Biochemist: How does a binder grip an exposed strand edge, which calls for backbone hydrogen bonds, while covering the greasy, charge-rimmed helices on either side? That is the problem on this Bacillaceae alpha/beta hydrolase family protein.

The target: MLTSLSEKQFAEDVQTVIDSILVKKSYANYVFTAKSIGTIALSQLLANRHYKDAKAIWLTPLLQRSDVYDGLLNCRHQGMCFIGDEDPCYIEEKLHPLKLNQKLTLHLIPGANHSLDQHHHAVDSIDILKDVIGKIDDFL

The starting minibinder: GKTIFFSIVFFDDDDDDDDDYVILIRAVELDGKNIAALFDAILLLIKGVGPEFFDDDDDDDDDDDDVFVAVRSRDGKAKPIRLPS

This is the structural model for those sequences.
């Protein structure tokens, strides 16, 4: 498993792919969305001055990682974060400082796991998905 | 100016001794016409499935803003791959 994944190498690979897409068209504004392991790349992408006005959406971020947590804590981009309180990556004491970041809107989802689902509750899991998508749509 | 939405999905290739992985990036232009592509990108990101993501556009959704790009590193080098949308 890539727990030793260099965030710099991963972010450089993501940047290479994004650059190949952006060769075709110019955009004034960017929104970057990542989940779980992908949030490692997000924390490094947002440091790029080319994207200084980008918006960020962090889904189930790896709060146990200092690079991800510091990225959320110090982020100067308008951001939205979703994490469930049954997610192993959820760390209660880390959420308090994150709530103080005025650029970041935190959504702690009761009962949700790392897949943003509630175990044994299919309809409740659909309700979570509807809520997340609706909030992202409003944020864009 | 136009806004572009990127979703970034990571997959680990467990069969190799090196740090091979696959990155799937979906790009959607936000102009009010690409709502289905946006929802598909968010759904795929949240529910996460393996490399079969490359086949989820069988609906012949010809929106040029819905780009799947896969990167696979066999020797630690990234290789951008553009898929038809």
């Amino acid at each position: 498993m890539l727990t030793s994944l260099s965030e710099k190498q991963f972010a450089e690979d993501v940047q290479t792919v994004i650059d190949s897409i952006l060769v075709k068209k110019s955009y004034a504004n960017y929104v970057f969305t990542a989940k779980s392991i992908g949030t490692i790349a997000l924390s490094q992408l947002l440091a790029n001055r080319h994207y200084k006005d980008a918006k960020a959406i962090w889904l189930t971020p790896l709060l146990q990682r200092s690079d991800v947590y510091d990225g959320l804590l110090n982020c100067r981009h308008q951001g939205m974060c979703f994490i469930g309180d049954e997610d192993p990556c959820y760390i209660e004491e880390k959420l308090h400082p994150l709530k103080l970041n005025q650029k970041l809107t935190l959504h702690l989802i009761p009962g949700a796991n790392h897949s943003l689902d509630q175990h044994h509750h299919a309809v409740d899991s659909i309700d979570i998905l509807k809520d997340v998508i609706g909030k992202i749509d409003d944020f864009l | 100016g136009k806004t572009i939405f990127f979703s970034i999905v990571f997959f680990d290739d467990d069969d190799d001794d090196d740090d091979d992985y696959v990155i799937l990036i979906r790009a959607v232009e936000l102009d009010g016409k690409n709502i289905a592509a946006l929802f598909d990108a968010i759904l795929l990101l949240i529910k996460g499935v393996g490399p079969e993501f490359f086949d989820d556009d069988d609906d012949d959704d010809d929106d040029d803003d819905d780009v799947f790009v896969a990167v696979r590193s066999r020797d630690g080098k990234a290789k951008p791959i553009r898929l038809p949308s």

Structural biologist: All the structures and binding outcomes here are computed, not measured. The binder's first strand pairs with target N29 to T33. Its sheet covers the target helix bearing V14 and I21, and its helix lies against target L129 and I133. Each round adds swaps to the best design so far, the reference.

Biochemist: F5R/F10L/Y21R/L43I and the starting design bind about equally. True or false?

Structural biologist: False; predicted binding is far worse. The variant cannot be placed reliably, so its contacts are unknown. Binder F5 normally covers target V31, T33 and L140, and binder Y21 lies on target L5 and F10. Both patches seem poor places for arginine's charge.

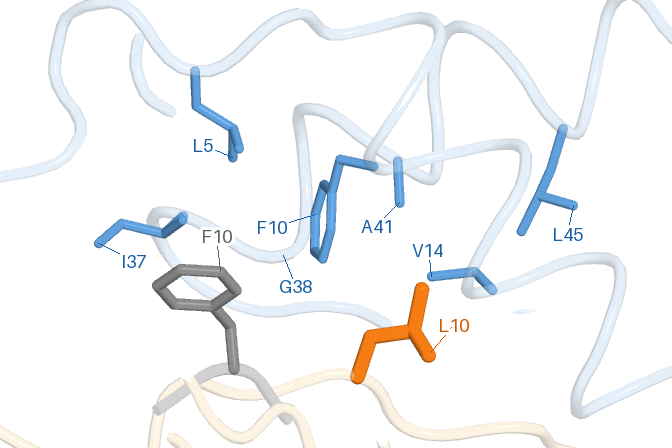
F10L overlaid on the earlier pose near target L5, F10 and I37, with the old side chain gray, the new orange and target residues blue. Each close-up shows one of several predicted models, with close polar atoms joined by dashes; the description keeps to bonds found in a majority of the models.

Biochemist: Does S7R/I8A/F39V show enhanced affinity?

Structural biologist: No, predicted affinity is greatly diminished, again without a trustworthy arrangement. In the reference, binder I8 touches target V14 and A34, and binder F39 touches target I133. Shrinking both plausibly removes useful hydrophobic contact.

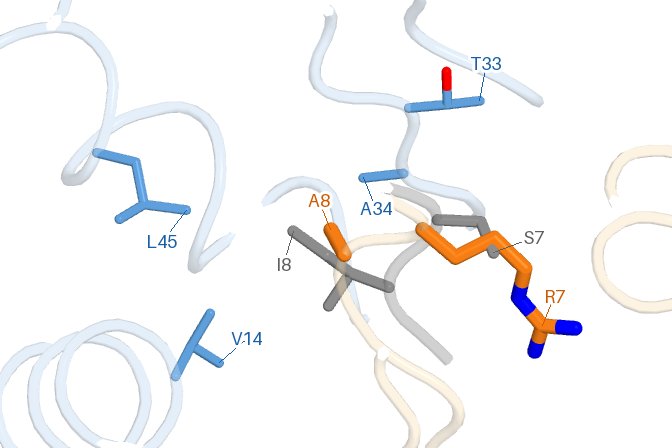
I8A and S7R beside target V14, T33 and A34.

Biochemist: Your verdict on Y21H/E29R/I46L: tighter, looser or the same?

Structural biologist: Looser, as modelled. Binder H21 loses tyrosine's hydrogen bond to target D13. Binder E29 had a salt bridge with target K25, and arginine puts a probably repulsive positive charge there. Binder L46 trades target L129 for K35.

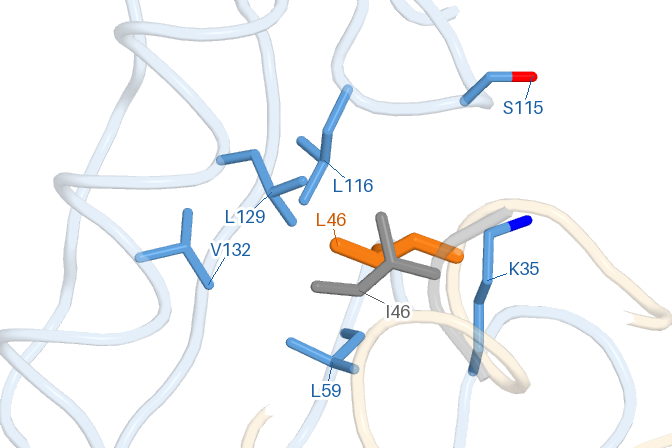
I46L among target K35, L116 and L129.

Biochemist: If F6Y/E29D/L38M/F39L were the only difference from the reference, would binding stay the same?

Structural biologist: No, it is predicted to fall sharply. The shorter binder D29 loses the bridge to target K25. Binder Y6 leaves target I21 and L22 for Y30, and its hydroxyl may be costly in that greasy pocket. The helix swaps keep their partners.

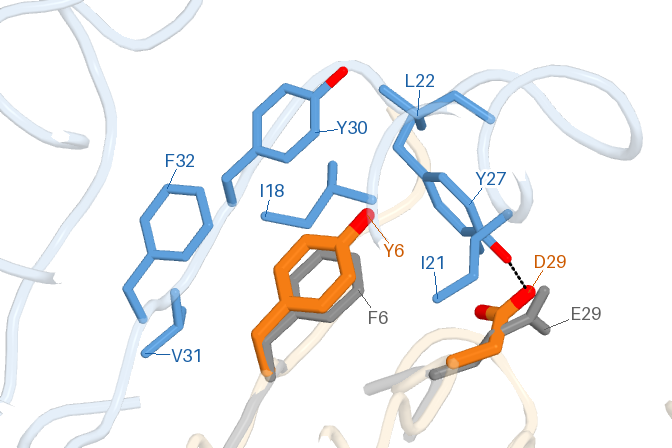
F6Y and E29D with target I18, Y27, Y30 and F32.

Biochemist: Does S7N/I42F/L43F/V69F improve complementarity?

Structural biologist: No, computed binding worsens. Binder F42 adds target T33 and I57 to its neighbors, but binder F5 loses target T33 and binder L30 loses target L140. The extra bulk may displace existing packing.

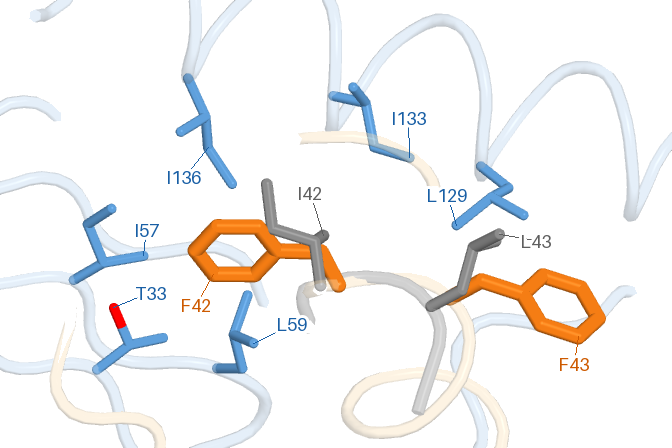
I42F and L43F near target I57, L129, I133 and I136.

Biochemist: Suppose I claim F5E/E29H/L30I/V69L binds about as well as the reference.

Structural biologist: False; it is expected to bind far worse. Binder E5 hydrogen-bonds to target T33 but gives up target L140, which binder I30 now only grazes. Binder H29 lacks the bridge to target K25. One new hydrogen bond apparently cannot repay those losses.

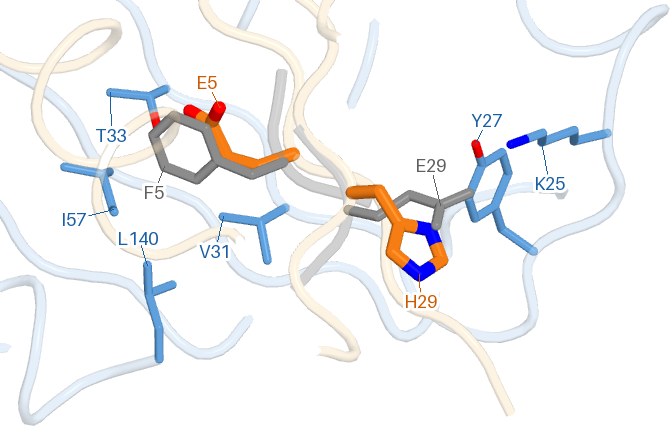
F5E and E29H with target K25, Y27, T33 and L140.

Biochemist: Is affinity enhanced with I35R/F39Y/L43Y?

Structural biologist: Yes, predicted affinity rises, and this becomes the reference. Binder I35 had no steady partner, whereas R35 forms a salt bridge with target D137. Binder Y39 keeps target I133 and also hydrogen-bonds to that aspartate, while binder Y43 stays on target L129. Satisfying a charge beside intact hydrophobic packing probably helps, though no swap is isolated.

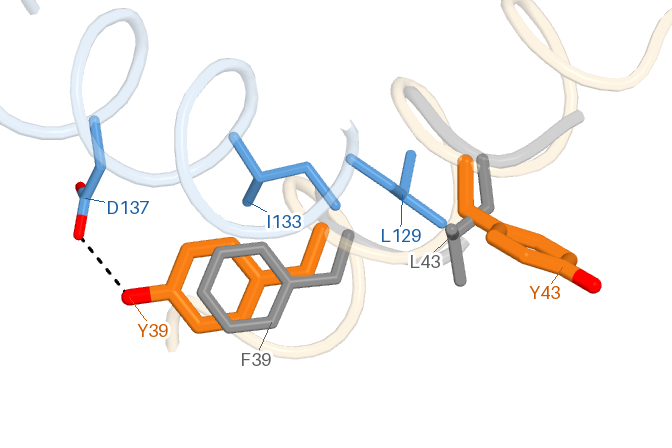
F39Y and L43Y against target L129, I133 and D137.

Biochemist: Tighter, looser or the same for I8Y/F10I/D64W/V71Y?

Structural biologist: About the same in the prediction, so the reference stays. Binder Y8 reaches beyond isoleucine's contacts to target F10 and L45 and hydrogen-bonds to the target's G38 backbone. Binder I10 keeps the same partners, but binder position 71 loses target V17. Gains and losses may cancel.

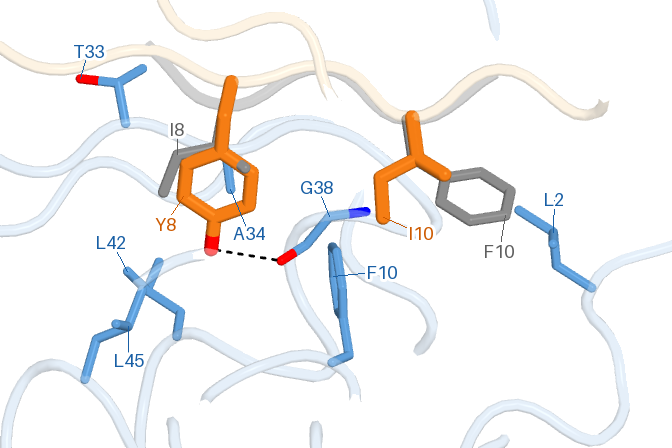
I8Y and F10I near target L2, F10, G38 and L45.

Biochemist: With only T3N/L30V/R35E/D64E changed, would binding hold steady?

Structural biologist: No, modelled binding decreases. Reversing the charge at binder 35 removes the bridge to target D137, and the shorter binder V30 scarcely reaches target L140. Binder N3 adds a hydrogen bond to the target's N29 backbone, apparently too little to compensate.

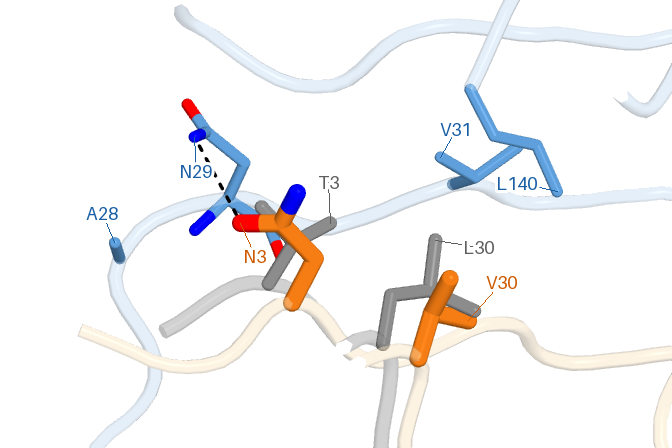
T3N and L30V with target N29 and L140.

Biochemist: Does F10Y/Y21I/R35M/V69L make a better fit?

Structural biologist: No, predicted binding worsens. Binder I21 cannot make tyrosine's hydrogen bond to target D13, nor binder M35 arginine's bridge to target D137. Both aspartates seem to prefer polar partners. Binder L69 also slips off target V17 and I21.

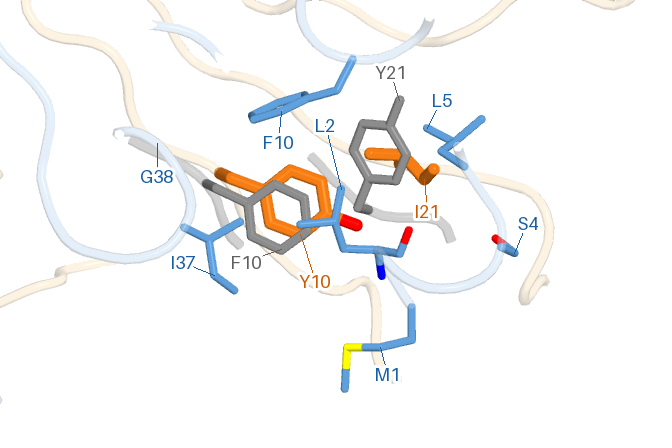
F10Y and Y21I near target L5, F10 and I37.

Biochemist: True or false: F6Y/F10W/R35N/R82D roughly matches the reference?

Structural biologist: False; computed binding is much weaker. Binder N35 loses target D137, and binder Y6 again shifts from target I21 and L22 toward Y30. Binder D82 removes a positive charge near target K24, but any relief fails to rescue the combination.

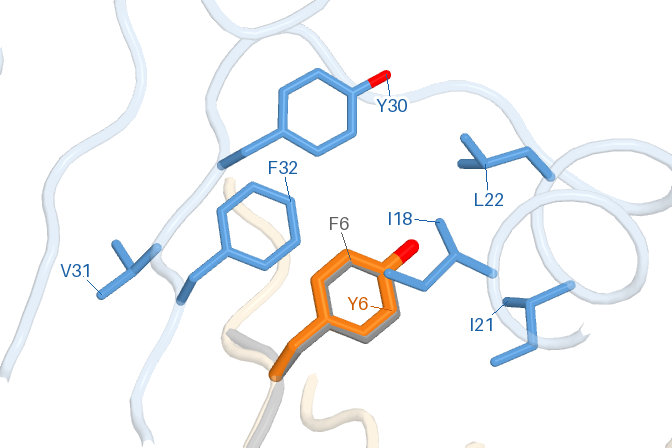
F6Y among target I18, I21, L22, Y30 and F32.

Biochemist: Does F10Y/V69A/V71I gain affinity over the reference?

Structural biologist: No, predicted affinity is comparable, and the swaps are not kept. Binder Y10 retains target F10 and I37 but loses target L2. Binder 69 and 71 both release target V17, suggesting that their contacts contribute little.

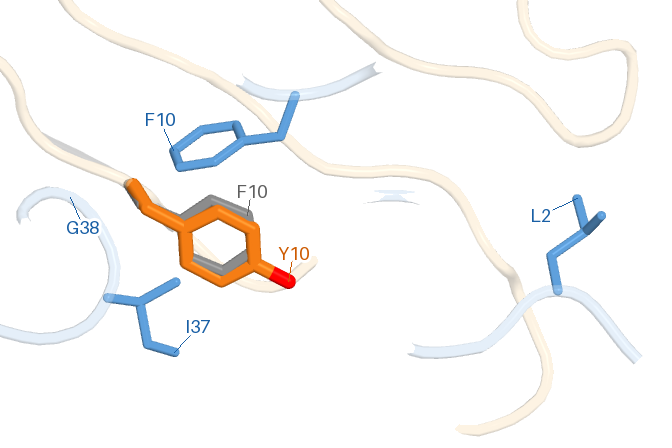
F10Y beside target L2, F10 and I37.

Biochemist: What is the verdict on T3L/L45D/I46A?

Structural biologist: Far looser, by prediction. Binder L45 rested on target T33, K35 and L59, and binder I46 on target L129 and V132. Their replacements only brush the surface. Alanine probably leaves a gap, while aspartate is costly to strip of water in a largely nonpolar groove.

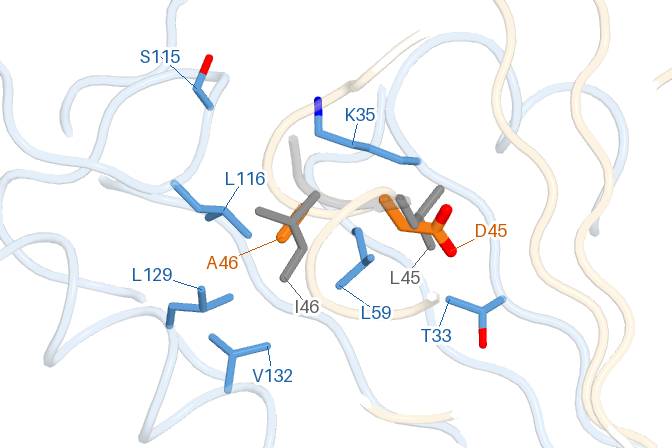
I46A and L45D near target K35, L59, L129 and V132.

Biochemist: Would binding stay the same with just F6L/D19L/G50M/A78L?

Structural biologist: No, it is predicted to increase, making this the reference. Binder L6 keeps its backbone bonds and target F32 but relinquishes target I18, I21 and L22; binder I25 picks up the first two. Binder L78 reaches target T16 as well as D13, while binder L19 and M50 have no steady partners. Repacking may explain the gain, but no single swap can be credited. It also suggests that tyrosine's trouble at binder 6 was its hydroxyl or bulk, more than the lost contacts.

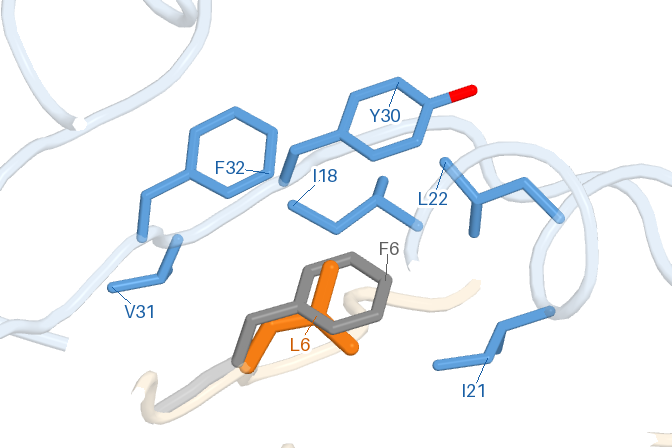
F6L among target I18, I21, L22 and F32.

Biochemist: Is complementarity improved by K2R/I23S/S85V?

Structural biologist: No, modelled binding worsens. Binder I23 spanned target F10, D13 and V14, and small, polar serine retains only the first. Binder R2 brings positive charge near target K25, and binder 85 loses its backbone hydrogen bond to target K24. Any of these could contribute.

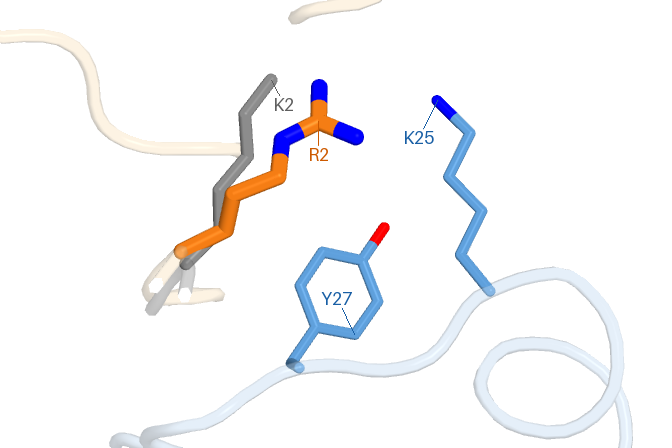
K2R near target K25 and Y27.

Biochemist: My claim is that K2S/T3E/F10V/R35Y and the reference bind about equally.

Structural biologist: False; the variant is predicted to bind worse. Binder Y35 does not replace the bridge to target D137, binder E3 loses threonine's hydrogen bond to target N29, and the smaller binder V10 misses target L5. A bridge from binder K47 to target D117 appears, seemingly without making up the difference.

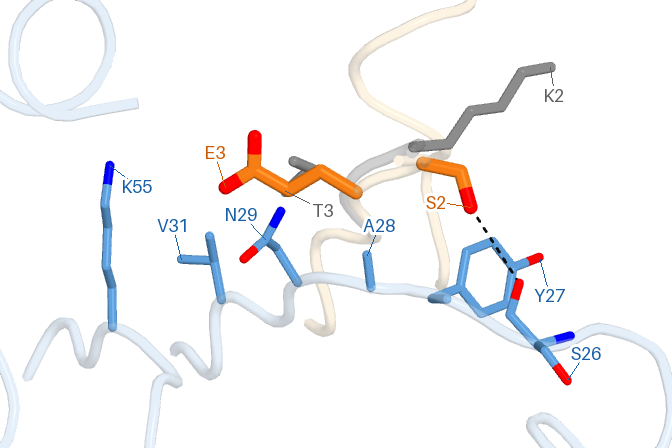
K2S and T3E along target Y27, N29 and V31.

Biochemist: Does G1I/I8Q/I25L/E29M enhance affinity?

Structural biologist: No, computed affinity drops steeply. Binder Q8 loses both the packing against target V14 and the backbone bond to target T33. Other backbone bonds change partners, suggesting that the strand slips. Binder M29 also forfeits the bridge to target K25, while binder L25 keeps its neighbors.

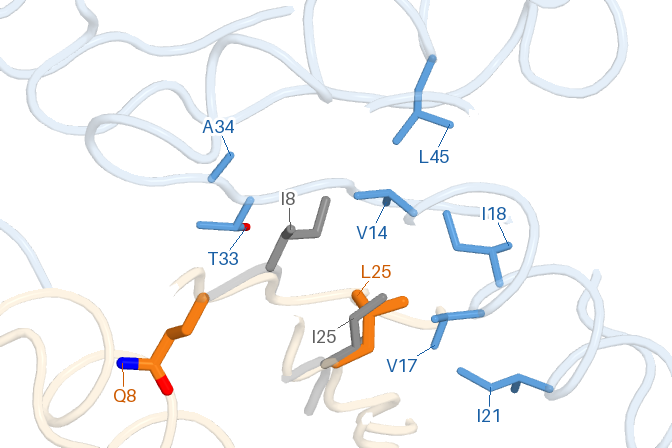
I25L and I8Q with target V14, V17, I18 and T33.

Biochemist: And I4N/F10I/A27L/I42L: tighter, looser or the same?

Structural biologist: Looser, the prediction says. Binder N4 keeps the strand pairing, but puts an amide against target Y27 and Y30, whose rings probably prefer isoleucine. Binder I10 loses target L5, while binder L27 gains target K25 and Y27. These mixed changes don't settle the cause.

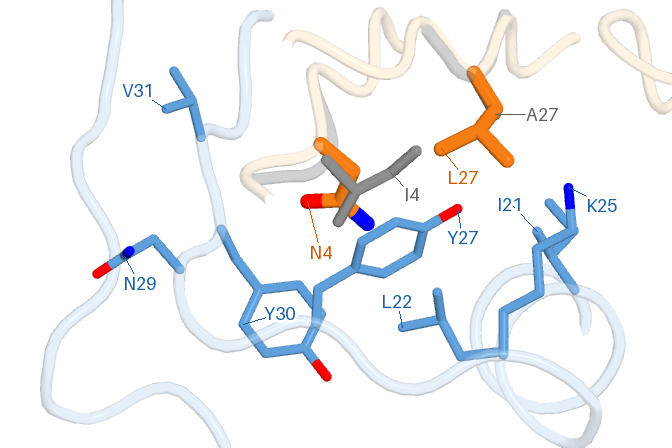
I4N and A27L near target K25, Y27 and Y30.

Biochemist: If F5S/I23S/I42L were the only change, would binding be unaffected?

Structural biologist: No, it is expected to decrease. Binder S5 merely grazes target V31, where phenylalanine also covered target T33 and L140. Binder S23 again loses target D13 and V14. Binder L42 keeps its partners, so the two serines are the likelier cause.

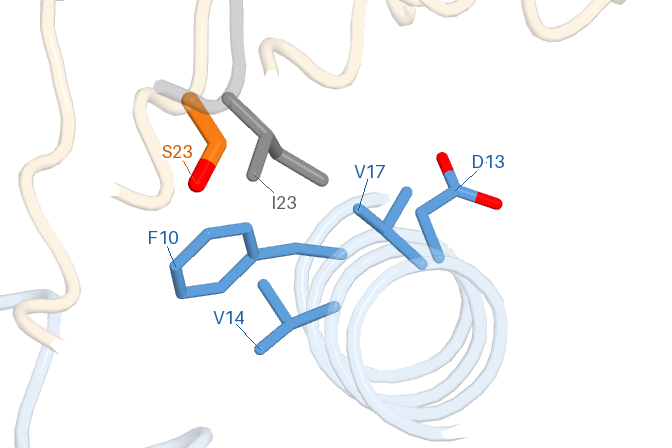
I23S beside target F10, D13 and V14.

Biochemist: Which design comes out best overall?

Structural biologist: The one carrying I35R/F39Y/L43Y and F6L/D19L/G50M/A78L. It is predicted to bind far better than the start, with a confidently modelled interface.

Its sequence: GKTIFLSIVFFDDDDDDDLDYVILIRAVELDGKNRAALYDAIYLLIKGVMPEFFDDDDDDDDDDDDVFVAVRSRDGKLKPIRLPS

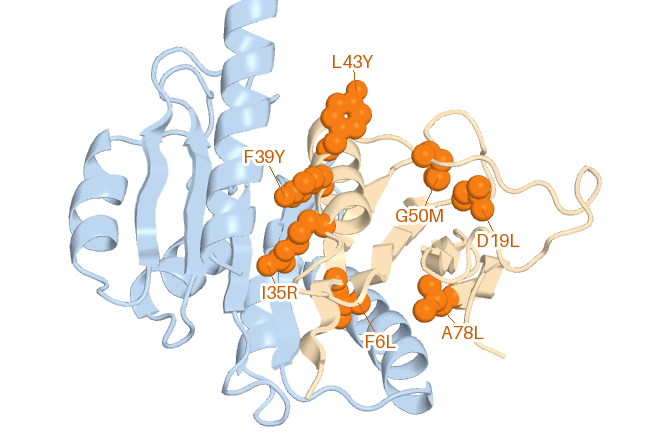
The final complex, with the target pale blue, the binder pale orange and side chains that differ from the start as orange spheres.

Biochemist: So what does this target want from a binder?

Structural biologist: The swaps came in groups, so individual preferences are inferences. The predictions favor a binder strand, positions 2 to 8, paired with the target's edge and carrying hydrophobic I4, F5, L6 and I8, though tyrosine is tolerated at 8. They favor nonpolar binder I23 and I25 over the target helix on one side, and binder L30, I42, L45 and I46 on the other.

At the rim, they favor matched polar partners: binder E29 for target K25, binder Y21 for target D13, and binder R35 and Y39 for target D137. Binder positions 10, 69 and 71 look more forgiving.

They disfavor designs with charge at binder 5 or 45, tyrosine at 6, small side chains at 5, 8, 23 or 46, or either of those two salt bridges broken. Extra bulk and extra contacts do not by themselves improve predicted binding.